Interviewer: The target is small ribosomal subunit protein bS20 from Deinococci, possibly just one domain of it: MARTPSTMKFHRQSEKRRLVNRSRKSMIRTFTKKAVAAAEAGDHDAAAKFQKVVQGLVDRASKGSTLHKNTAARRKARLAKRLNASKAGEASA

The starting nanobody, numbered sequentially like the target, is: QVQLVESGGGSVQAGGSLRLSCAASGSSFSFNSMGWYRQAPGKQRELVAAINLDTVAIYADFVKGRFTISRDNAKNTVYLQMNSLKPEDTAVYYCKARRRDPDNPAIRLYYWGQGTQVTVSS

Backbone model:
């Protein structure tokens, strides 16, 4: 079967969208890890700063086609719960 | 008992480099987080860098790519490579380590070293 010009254009646009989505997901993952690492260090101010970055990235990703809105809400809620839990039970050894 | 022993501090001219080490002795377990804090005279202690078990590192804004934190879990040791040092970096540098209490994982235990002096001359 021969390919048409519109099929080739659709393929190029689909590949471009896929690369943008991968970049957005990678940034969300990276800053989530940084927020968790800051919380693990006991630096809750730094953890809150990284959390804000994640929330912005997730919100922007849910406006596009990268994330469904329900997925975005669950990710934000789960990170907040994890960071709040990290504030409990600190003791000097 | 767990002790954190810092080494590698000293005096250096501006633009120079130092490598700090902090070894945890008296421990057969790994720490969830290890890191470096610093305190200059008349200032509050501030985070410099921290690194977790998955080697995810965070840095204070003033580091601006000049320092690199790393860890060797087999040696229970954390390192801070400090390049392009400035007089403003003059401070006592403290090692901090944190773990979850194995008997009560909701509790986080933390340990401090005694500090090592870094002095950067102009």
């Amino acid at each position: 079967m021969a390919r048409t010009p519109s099929t080739m254009k659709f393929h190029r646009q689909s590949e471009k969208r896929r690369l943008v989505n991968r970049s957005r997901k990678s940034m969300i993952r990276t800053f989530t890890k940084k927020a968790v690492a800051a919380a693990e260090a006991g630096d809750h101010d730094a953890a809150a700063k990284f959390q804000k970055v994640v929330q912005g990235l997730v919100d922007r990703a849910s406006k596009g086609s990268t994330l469904h809105k329900n997925t975005a809400a669950r990710r934000k809620a789960r990170l907040a719960k994890r960071l709040n839990a990290s504030k409990a039970g600190e003791a000097s050894a | 008992q767990v002790q954190l022993v810092e080494s590698g501090g000293g005096s250096v001219q501006a633009g120079g480099s130092l490598r700090l080490s902090c070894a945890a002795s008296g421990s057969s377990f790994s720490f969830n987080s290890m890191g470096w804090y610093r305190q200059a005279p008349g200032k509050q202690r501030e985070l410099v860098a921290a690194i977790n078990l998955d080697t995810v590192a965070i840095y204070a804004d003033f580091v601006k790519g000049r320092f690199t934190i790393s860890r060797d879990n087999a040696k229970n040791t954390v390192y801070l490579q400090m390049n392009s040092l400035k007089p403003e970096d003059t401070a006592v540098y403290y090692c901090k380590a944190r773990r979850r209490d194995p008997d009560n994982p909701a509790i986080r235990l933390y340990y401090w070293g005694q500090g090592t002096q870094v002095t950067v001359s102009s």

Where do they meet?

Designer: On the target's helical stretch from Lys33 to Ala41, the Gly42–Asp43 loop, nearby Phe50, and the tail from Ala85 onward. Every structure and outcome here is computed, so the verdicts reflect predicted interfaces rather than measured affinities. Each variant is compared with the working design, initially the starting nanobody.

Interviewer: What do Asn52Gly and Ile58Phe do in the nanobody's CDR2?

Designer: Asn52 hydrogen-bonds to target Glu40, while Ile58 rests against target Lys34, Ala37, Ala38 and Phe50. The variant ranks far worse, with no reliable pose. Losing the amide or crowding the helix with a ring could each be responsible.

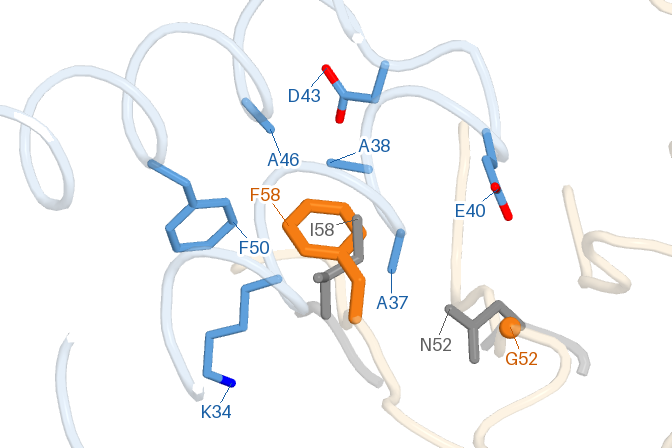
Asn52Gly and Ile58Phe near target Lys34, Glu40 and Phe50, with old side chains gray, new ones orange and target residues blue. Here and below, any dashes link polar atoms that lie close in one sampled model; the text goes by what most predictions agree on, which may be fewer bonds.

Interviewer: How about Asn32Arg with Asn52His?

Designer: Asn32, in CDR1, only grazes target Glu40, Asn52's hydrogen-bond partner. The pair is predicted to weaken binding greatly, and the placement is again uncertain. Both failures replace Asn52, which suggests it matters, though neither isolates it.

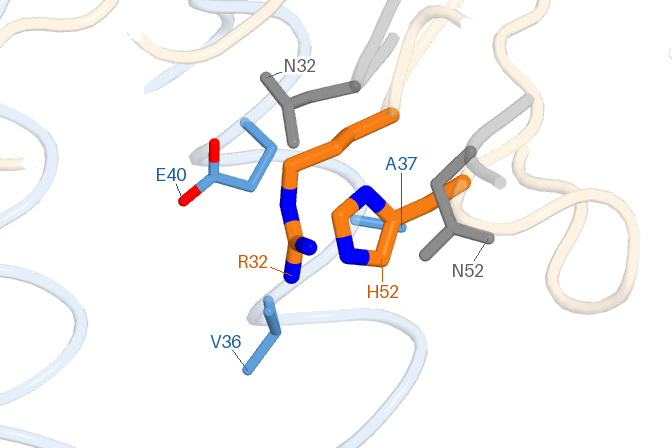
Asn32Arg and Asn52His beside target Val36, Ala37 and Glu40.

Interviewer: And Lys96Ile with Ile107Ser, in CDR3?

Designer: Lys96 brushes target Ala41, and Ile107 brushes target Gly89 and Ala91. The ranking hardly moves, so neither edit stays. Ile96 finds no lasting partner and Ser107 skims Gly89. The old side chains probably contribute little at this stage.

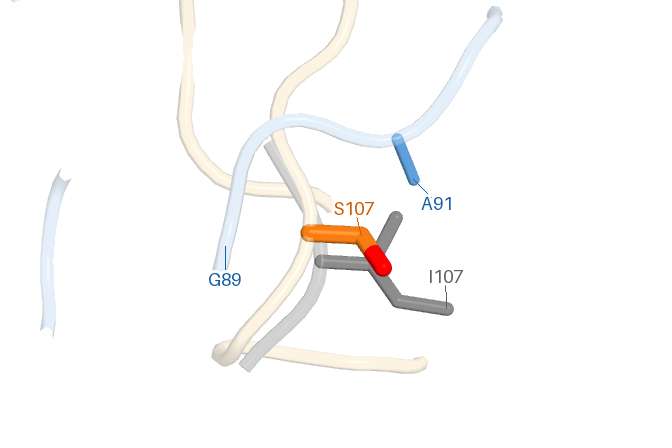
Ile107Ser near target Gly89 and Ala91.

Interviewer: What about Leu109Ile and Tyr110Arg?

Designer: Leu109 lightly touches target Ala91 and Ala93. Tyr110 pairs its backbone with both and lies against target Ala91 and Ser92. The variant scores above the start and becomes the working design. Ile109 packs against Ala93, while Arg110 keeps the backbone pairing, hydrogen-bonds to Ser92 and forms a salt bridge with target Glu90. Charge pairing or closer packing could explain the gain.

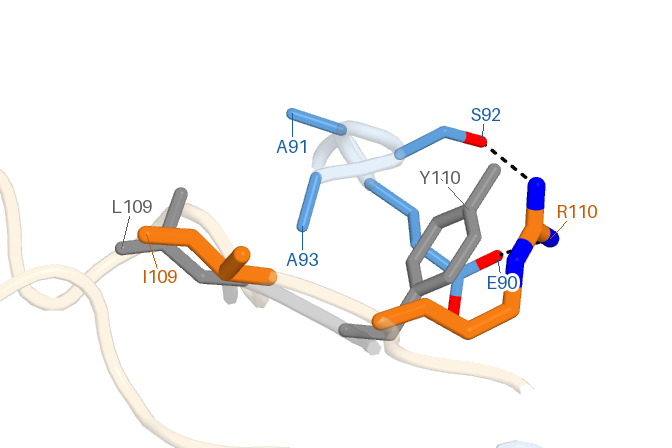
Leu109Ile and Tyr110Arg along target Glu90 to Ala93.

Interviewer: Then Asn32Leu with Arg110Ser?

Designer: Asn32 is marginal at target Glu40, whereas Arg110 holds those tail contacts. This variant is expected to reduce affinity. Neither new residue engages the target steadily, and Ile109 leaves target Ala93. A looser tail may be the cost, but Leu32 could share the blame.

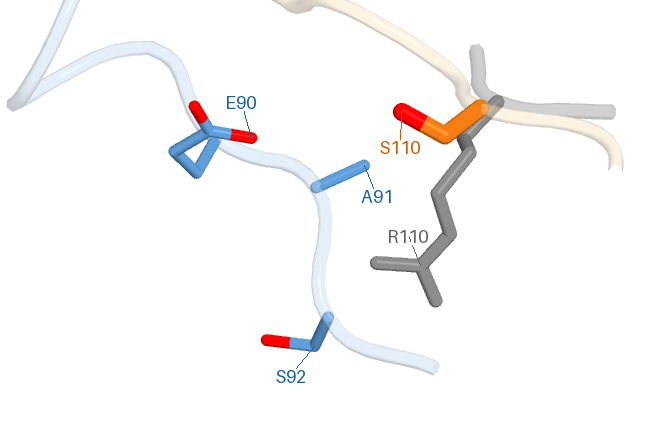
Arg110Ser near target Glu90, Ala91 and Ser92.

Interviewer: Suppose Arg110Ser comes with Arg108Tyr instead?

Designer: Arg108 bonds backbone to backbone with target Gly89 and Ala91, beside Arg110's salt bridge. Predicted binding is about unchanged, and the working design stands. Ser110 again lacks stable contacts, while Tyr108 keeps the Gly89 bond and reaches target Glu40. The salt bridge seems dispensable, or else compensated.

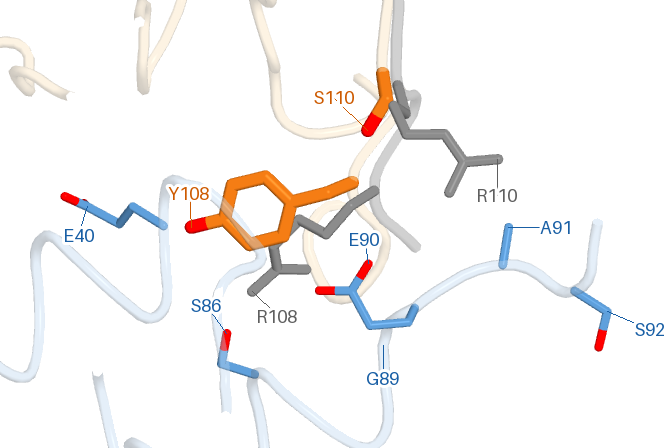
Arg108Tyr and Arg110Ser with target Glu40 and Gly89 to Ser92.

Interviewer: What happens with Ser33Arg and Ile58Tyr?

Designer: Ser33, in CDR1, sits against target Glu40 and Ala41, and Ile58 covers the patch around target Ala38 and Phe50. The variant scores far below the working design. The nanobody adopts another pose, where neither new residue holds a contact. Plausibly, one or both are too bulky for the original fit.

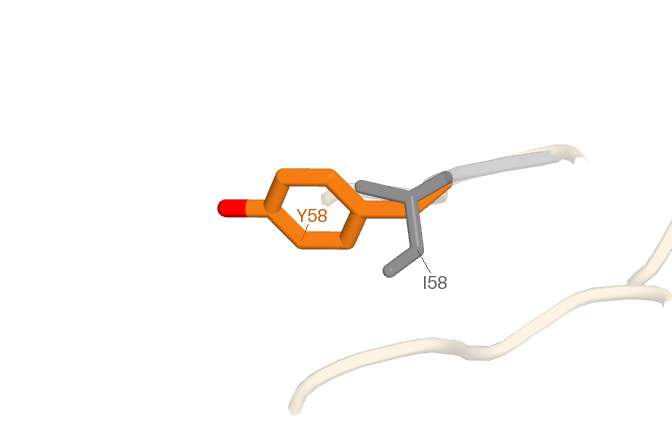
Ile58Tyr, with the old binder overlaid on the new pose and no target residue near enough to draw.

Interviewer: And Ala106Gly with Arg108Phe?

Designer: Ala106 skims target Ala88 and Gly89, and Arg108 makes its backbone bonds to the tail. The variant ranks about level and is set aside. Gly106 and Phe108 reproduce those contacts, as one might expect when the main chain does the bonding.

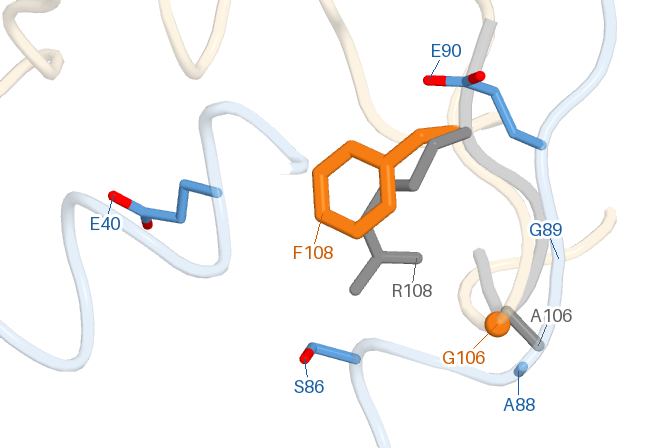
Ala106Gly and Arg108Phe near target Glu40 and Ala88 to Glu90.

Interviewer: What of Ser33Gly with Arg110Ser?

Designer: Ser33 presses on target Glu40 and Ala41, and Arg110 grips the tail around target Glu90. Together the edits are predicted to boost binding, and both enter the working design. Gly33 and Ser110 make only glancing contact, but the nanobody's framework residues Tyr37 and Leu47 now meet target Asp43, and its Asn52 packs against target Ala37. Removing the side chain at 33 may let the nanobody settle differently, though that edit is not isolated.

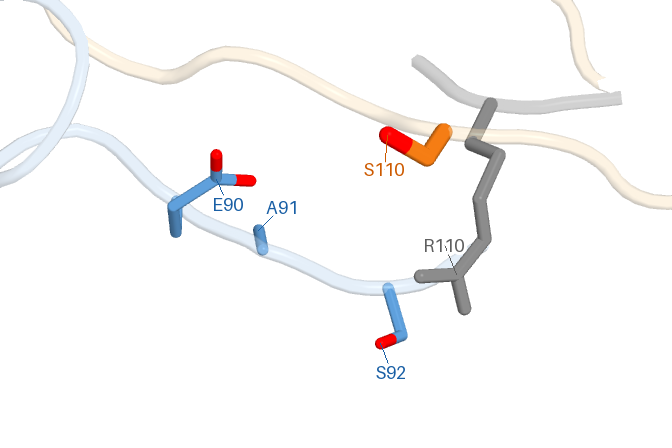
Arg110Ser beside target Glu90, Ala91 and Ser92.

Interviewer: From there, Asn32Thr and Ile107Tyr?

Designer: Asn32 still grazes target Glu40, and Ile107 now rests on target Ala91. The result ranks worse. Thr32 bonds to Glu40's backbone, but Tyr107 shifts to target Gly89 and the nanobody's Leu47 leaves target Asp43. The lost packing may outweigh the added bond.

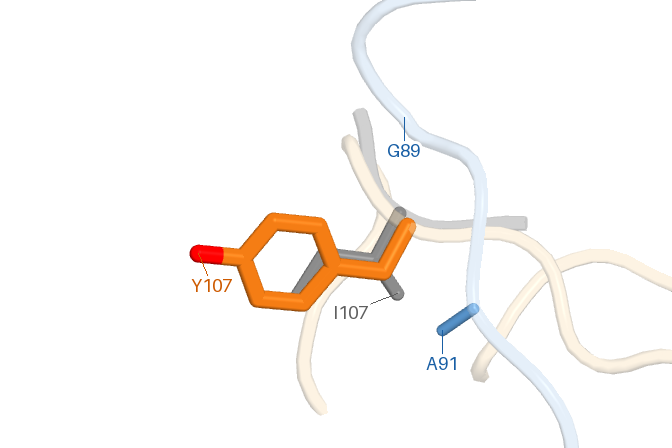
Ile107Tyr near target Gly89 and Ala91.

Interviewer: How does Asn32Leu fare with Val56Thr?

Designer: Asn32 hardly meets target Glu40, while Val56, in CDR2, lies against target Lys33 and Ala37. The pair is predicted to diminish binding sharply. Leu32 packs against Glu40 and Thr56 adds target Lys34, yet the nanobody's Asn52 loses its Glu40 hydrogen bond, possibly the more valuable contact.

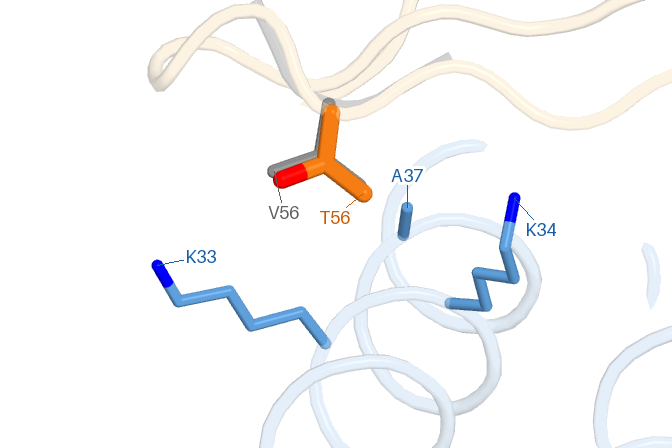
Val56Thr against target Lys33, Lys34 and Ala37.

Interviewer: And Val56Thr with Ile109Leu?

Designer: Val56 has the same helix contacts, and Ile109 just reaches target Ala91. This scores below the working design. Leu109 remains peripheral and Thr56 again adds target Lys34, while Asn52 again loses its bond to target Glu40. That repetition suggests a polar side chain at 56 unsettles CDR2.

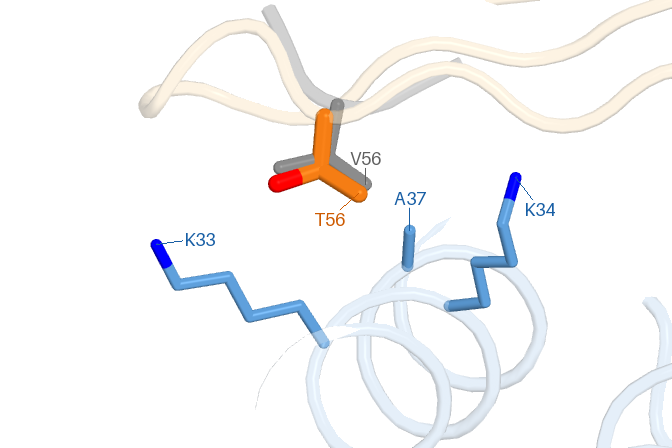
Val56Thr beside target Lys33, Lys34 and Ala37.

Interviewer: What about Asn32Lys and Arg98Leu?

Designer: Asn32 brushes target Glu40. Arg98, in CDR3, hydrogen-bonds to the backbone of target Ala39, Glu40 and Ser86, and forms a salt bridge with target Glu90. The edits are expected to reduce affinity. Lys32 packs against Glu40 and Leu98 against Glu90, but leucine's side chain has no donors or charge, so it probably cannot tie helix to tail.

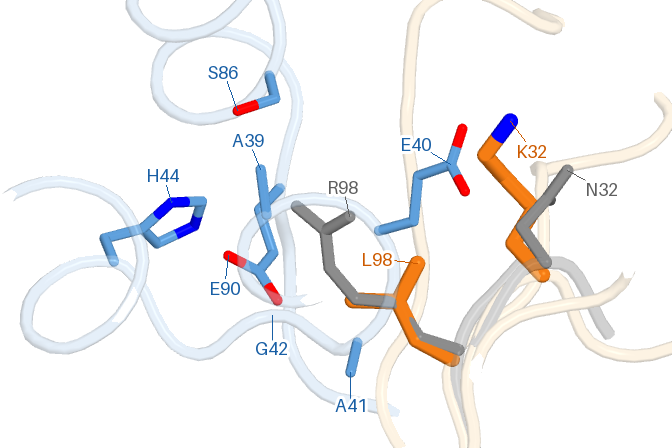
Arg98Leu and Asn32Lys near target Ala39, Glu40, Ser86 and Glu90.

Interviewer: Then Ile107Pro with Tyr111Phe?

Designer: Ile107 sits on target Ala91, and Tyr111 has no persistent partner. The variant ranks much worse. Pro107 only skims target Gly89, Phe111 stays unengaged, and the nanobody's Arg98 loses its bond to target Glu40. Proline may distort CDR3, since the direct contacts hardly explain so large a drop.

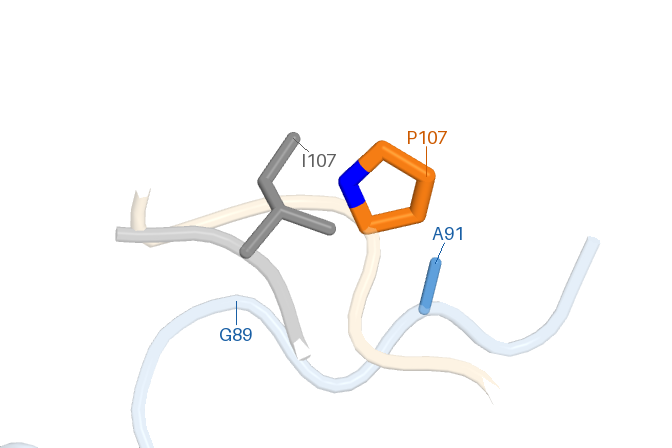
Ile107Pro near target Gly89 and Ala91.

Interviewer: And Arg98Asn with Ile107Glu?

Designer: Arg98 links the target's helix and tail, with Ile107 on target Ala91. Predicted binding weakens greatly. Asn98 bonds to the backbone of target Glu40 and Ala41 but misses Ser86 and Glu90, while Glu107 barely meets the tail. Asparagine seems too short, and the added negative charge may disfavor this acidic site.

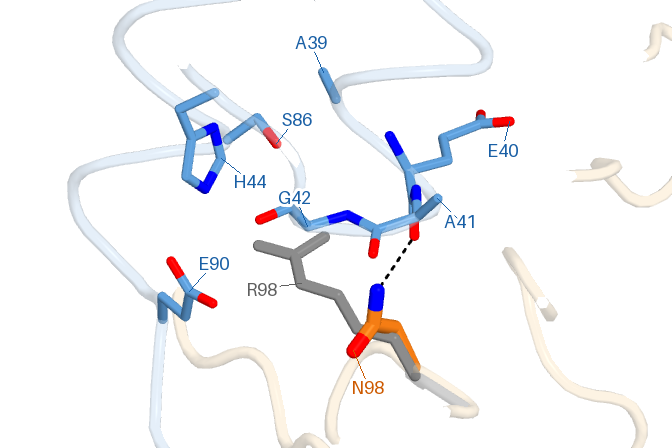
Arg98Asn among target Ala39 to Gly42, Ser86 and Glu90.

Interviewer: What do Ala57Ile and Ala106Ser do?

Designer: Ala57, in CDR2, lightly touches target Lys34, as Ala106 does target Gly89. The variant scores below the working design. Ile57 gains a backbone hydrogen bond to Lys34 and Ser106 stays marginal, but the nanobody's Ile58 loses its packing on Lys34, and Asn52 its packing on target Glu40. A small CDR2 shift may be responsible.

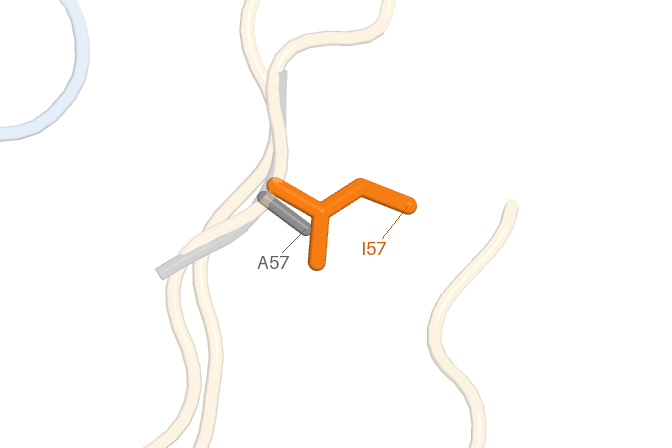
Ala57Ile, with no target residue close enough to draw.

Interviewer: How about Gly33Ser with Ala106Gly?

Designer: Gly33 grazes target Glu40 and Ala41, and Ala106 grazes target Gly89. These edits are predicted to weaken binding. Gly106 remains peripheral and Ser33 regains its packing, but the nanobody's Tyr37 loses its bond to target Asp43 and Asn52 packs less well. Ala106Gly appeared harmless in an earlier pair, so this points toward glycine being preferable at 33.

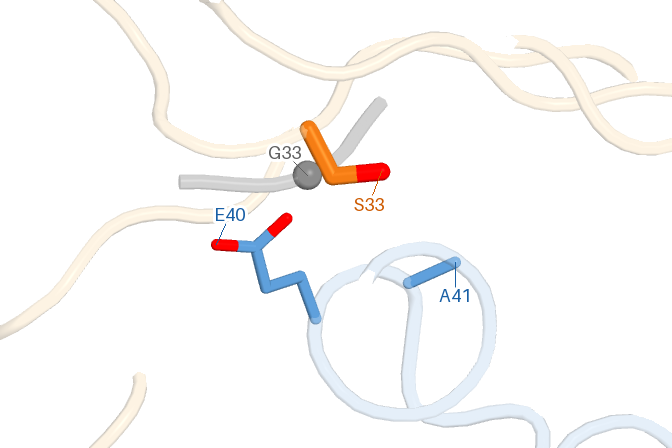
Gly33Ser beside target Glu40 and Ala41.

Interviewer: And Lys96Asn with Ser110Tyr?

Designer: Lys96 now hydrogen-bonds to the backbone of target Ala41 and Gly42, while Ser110 barely reaches target Glu90. The variant ranks far worse, without a dependable pose. Lys96 was replaceable earlier but may matter now that it bonds. Tyrosine, although present at 110 originally, might also fit this arrangement poorly.

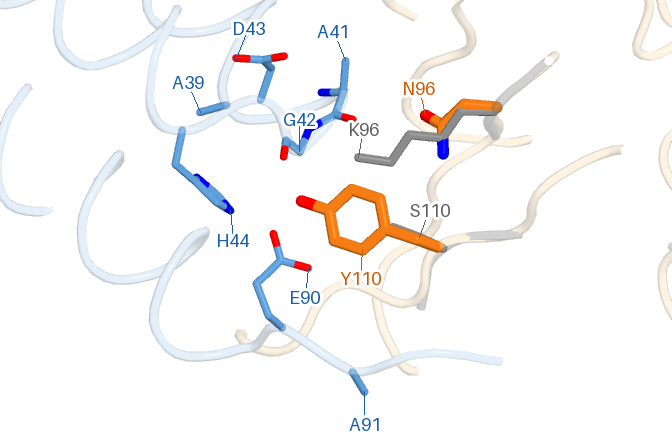
Lys96Asn and Ser110Tyr, overlaid on the earlier design's pose, near target Ala41, Gly42 and Glu90.

Interviewer: Which design comes out best overall?

Designer: The one carrying Ser33Gly, Leu109Ile and Tyr110Ser relative to the start. It ranks far better than the starting nanobody and has a confidently predicted interface: QVQLVESGGGSVQAGGSLRLSCAASGSSFSFNGMGWYRQAPGKQRELVAAINLDTVAIYADFVKGRFTISRDNAKNTVYLQMNSLKPEDTAVYYCKARRRDPDNPAIRISYWGQGTQVTVSS

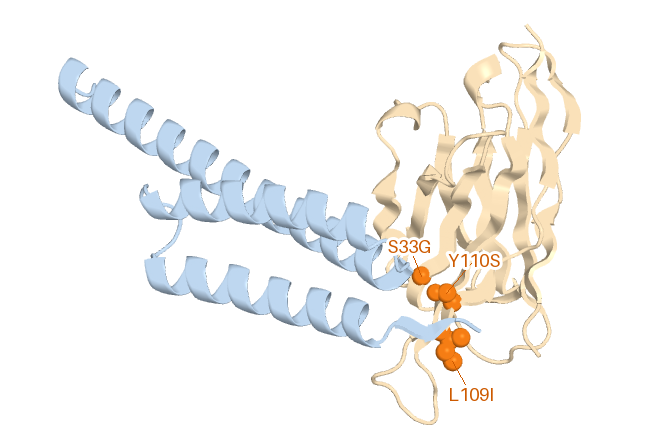
The final complex, with the target pale blue, the binder pale orange and side chains that differ from the start as orange spheres.

Interviewer: So what does this target want from a binder?

Designer: The predictions favor long, positively charged donors at the end of the target's helix: Arg98 linking the Ala39 and Glu40 backbone to Ser86 and Glu90, and Lys96 reaching Ala41 and Gly42. Along the helix, they favor Asn52 bonded to target Glu40, with branched, nonpolar Val56 and Ile58 covering the surface from target Lys33 to Ala38 and Phe50. Glycine at nanobody position 33 appears to help Tyr37 and Leu47 meet target Asp43. On the target's tail, Ile107 packs against Ala91, while position 108 pairs through its backbone and seems tolerant of different side chains. A small serine suffices at 110 alongside Gly33.

The predictions disfavor variants that replace Asn52 or Arg98, or that put rings at 58, arginine at 33, threonine at 56, or proline or glutamate at 107. Since edits come in pairs, each individual preference is an inference. Added contacts at the rim repeatedly fail to pay off when the central ones loosen.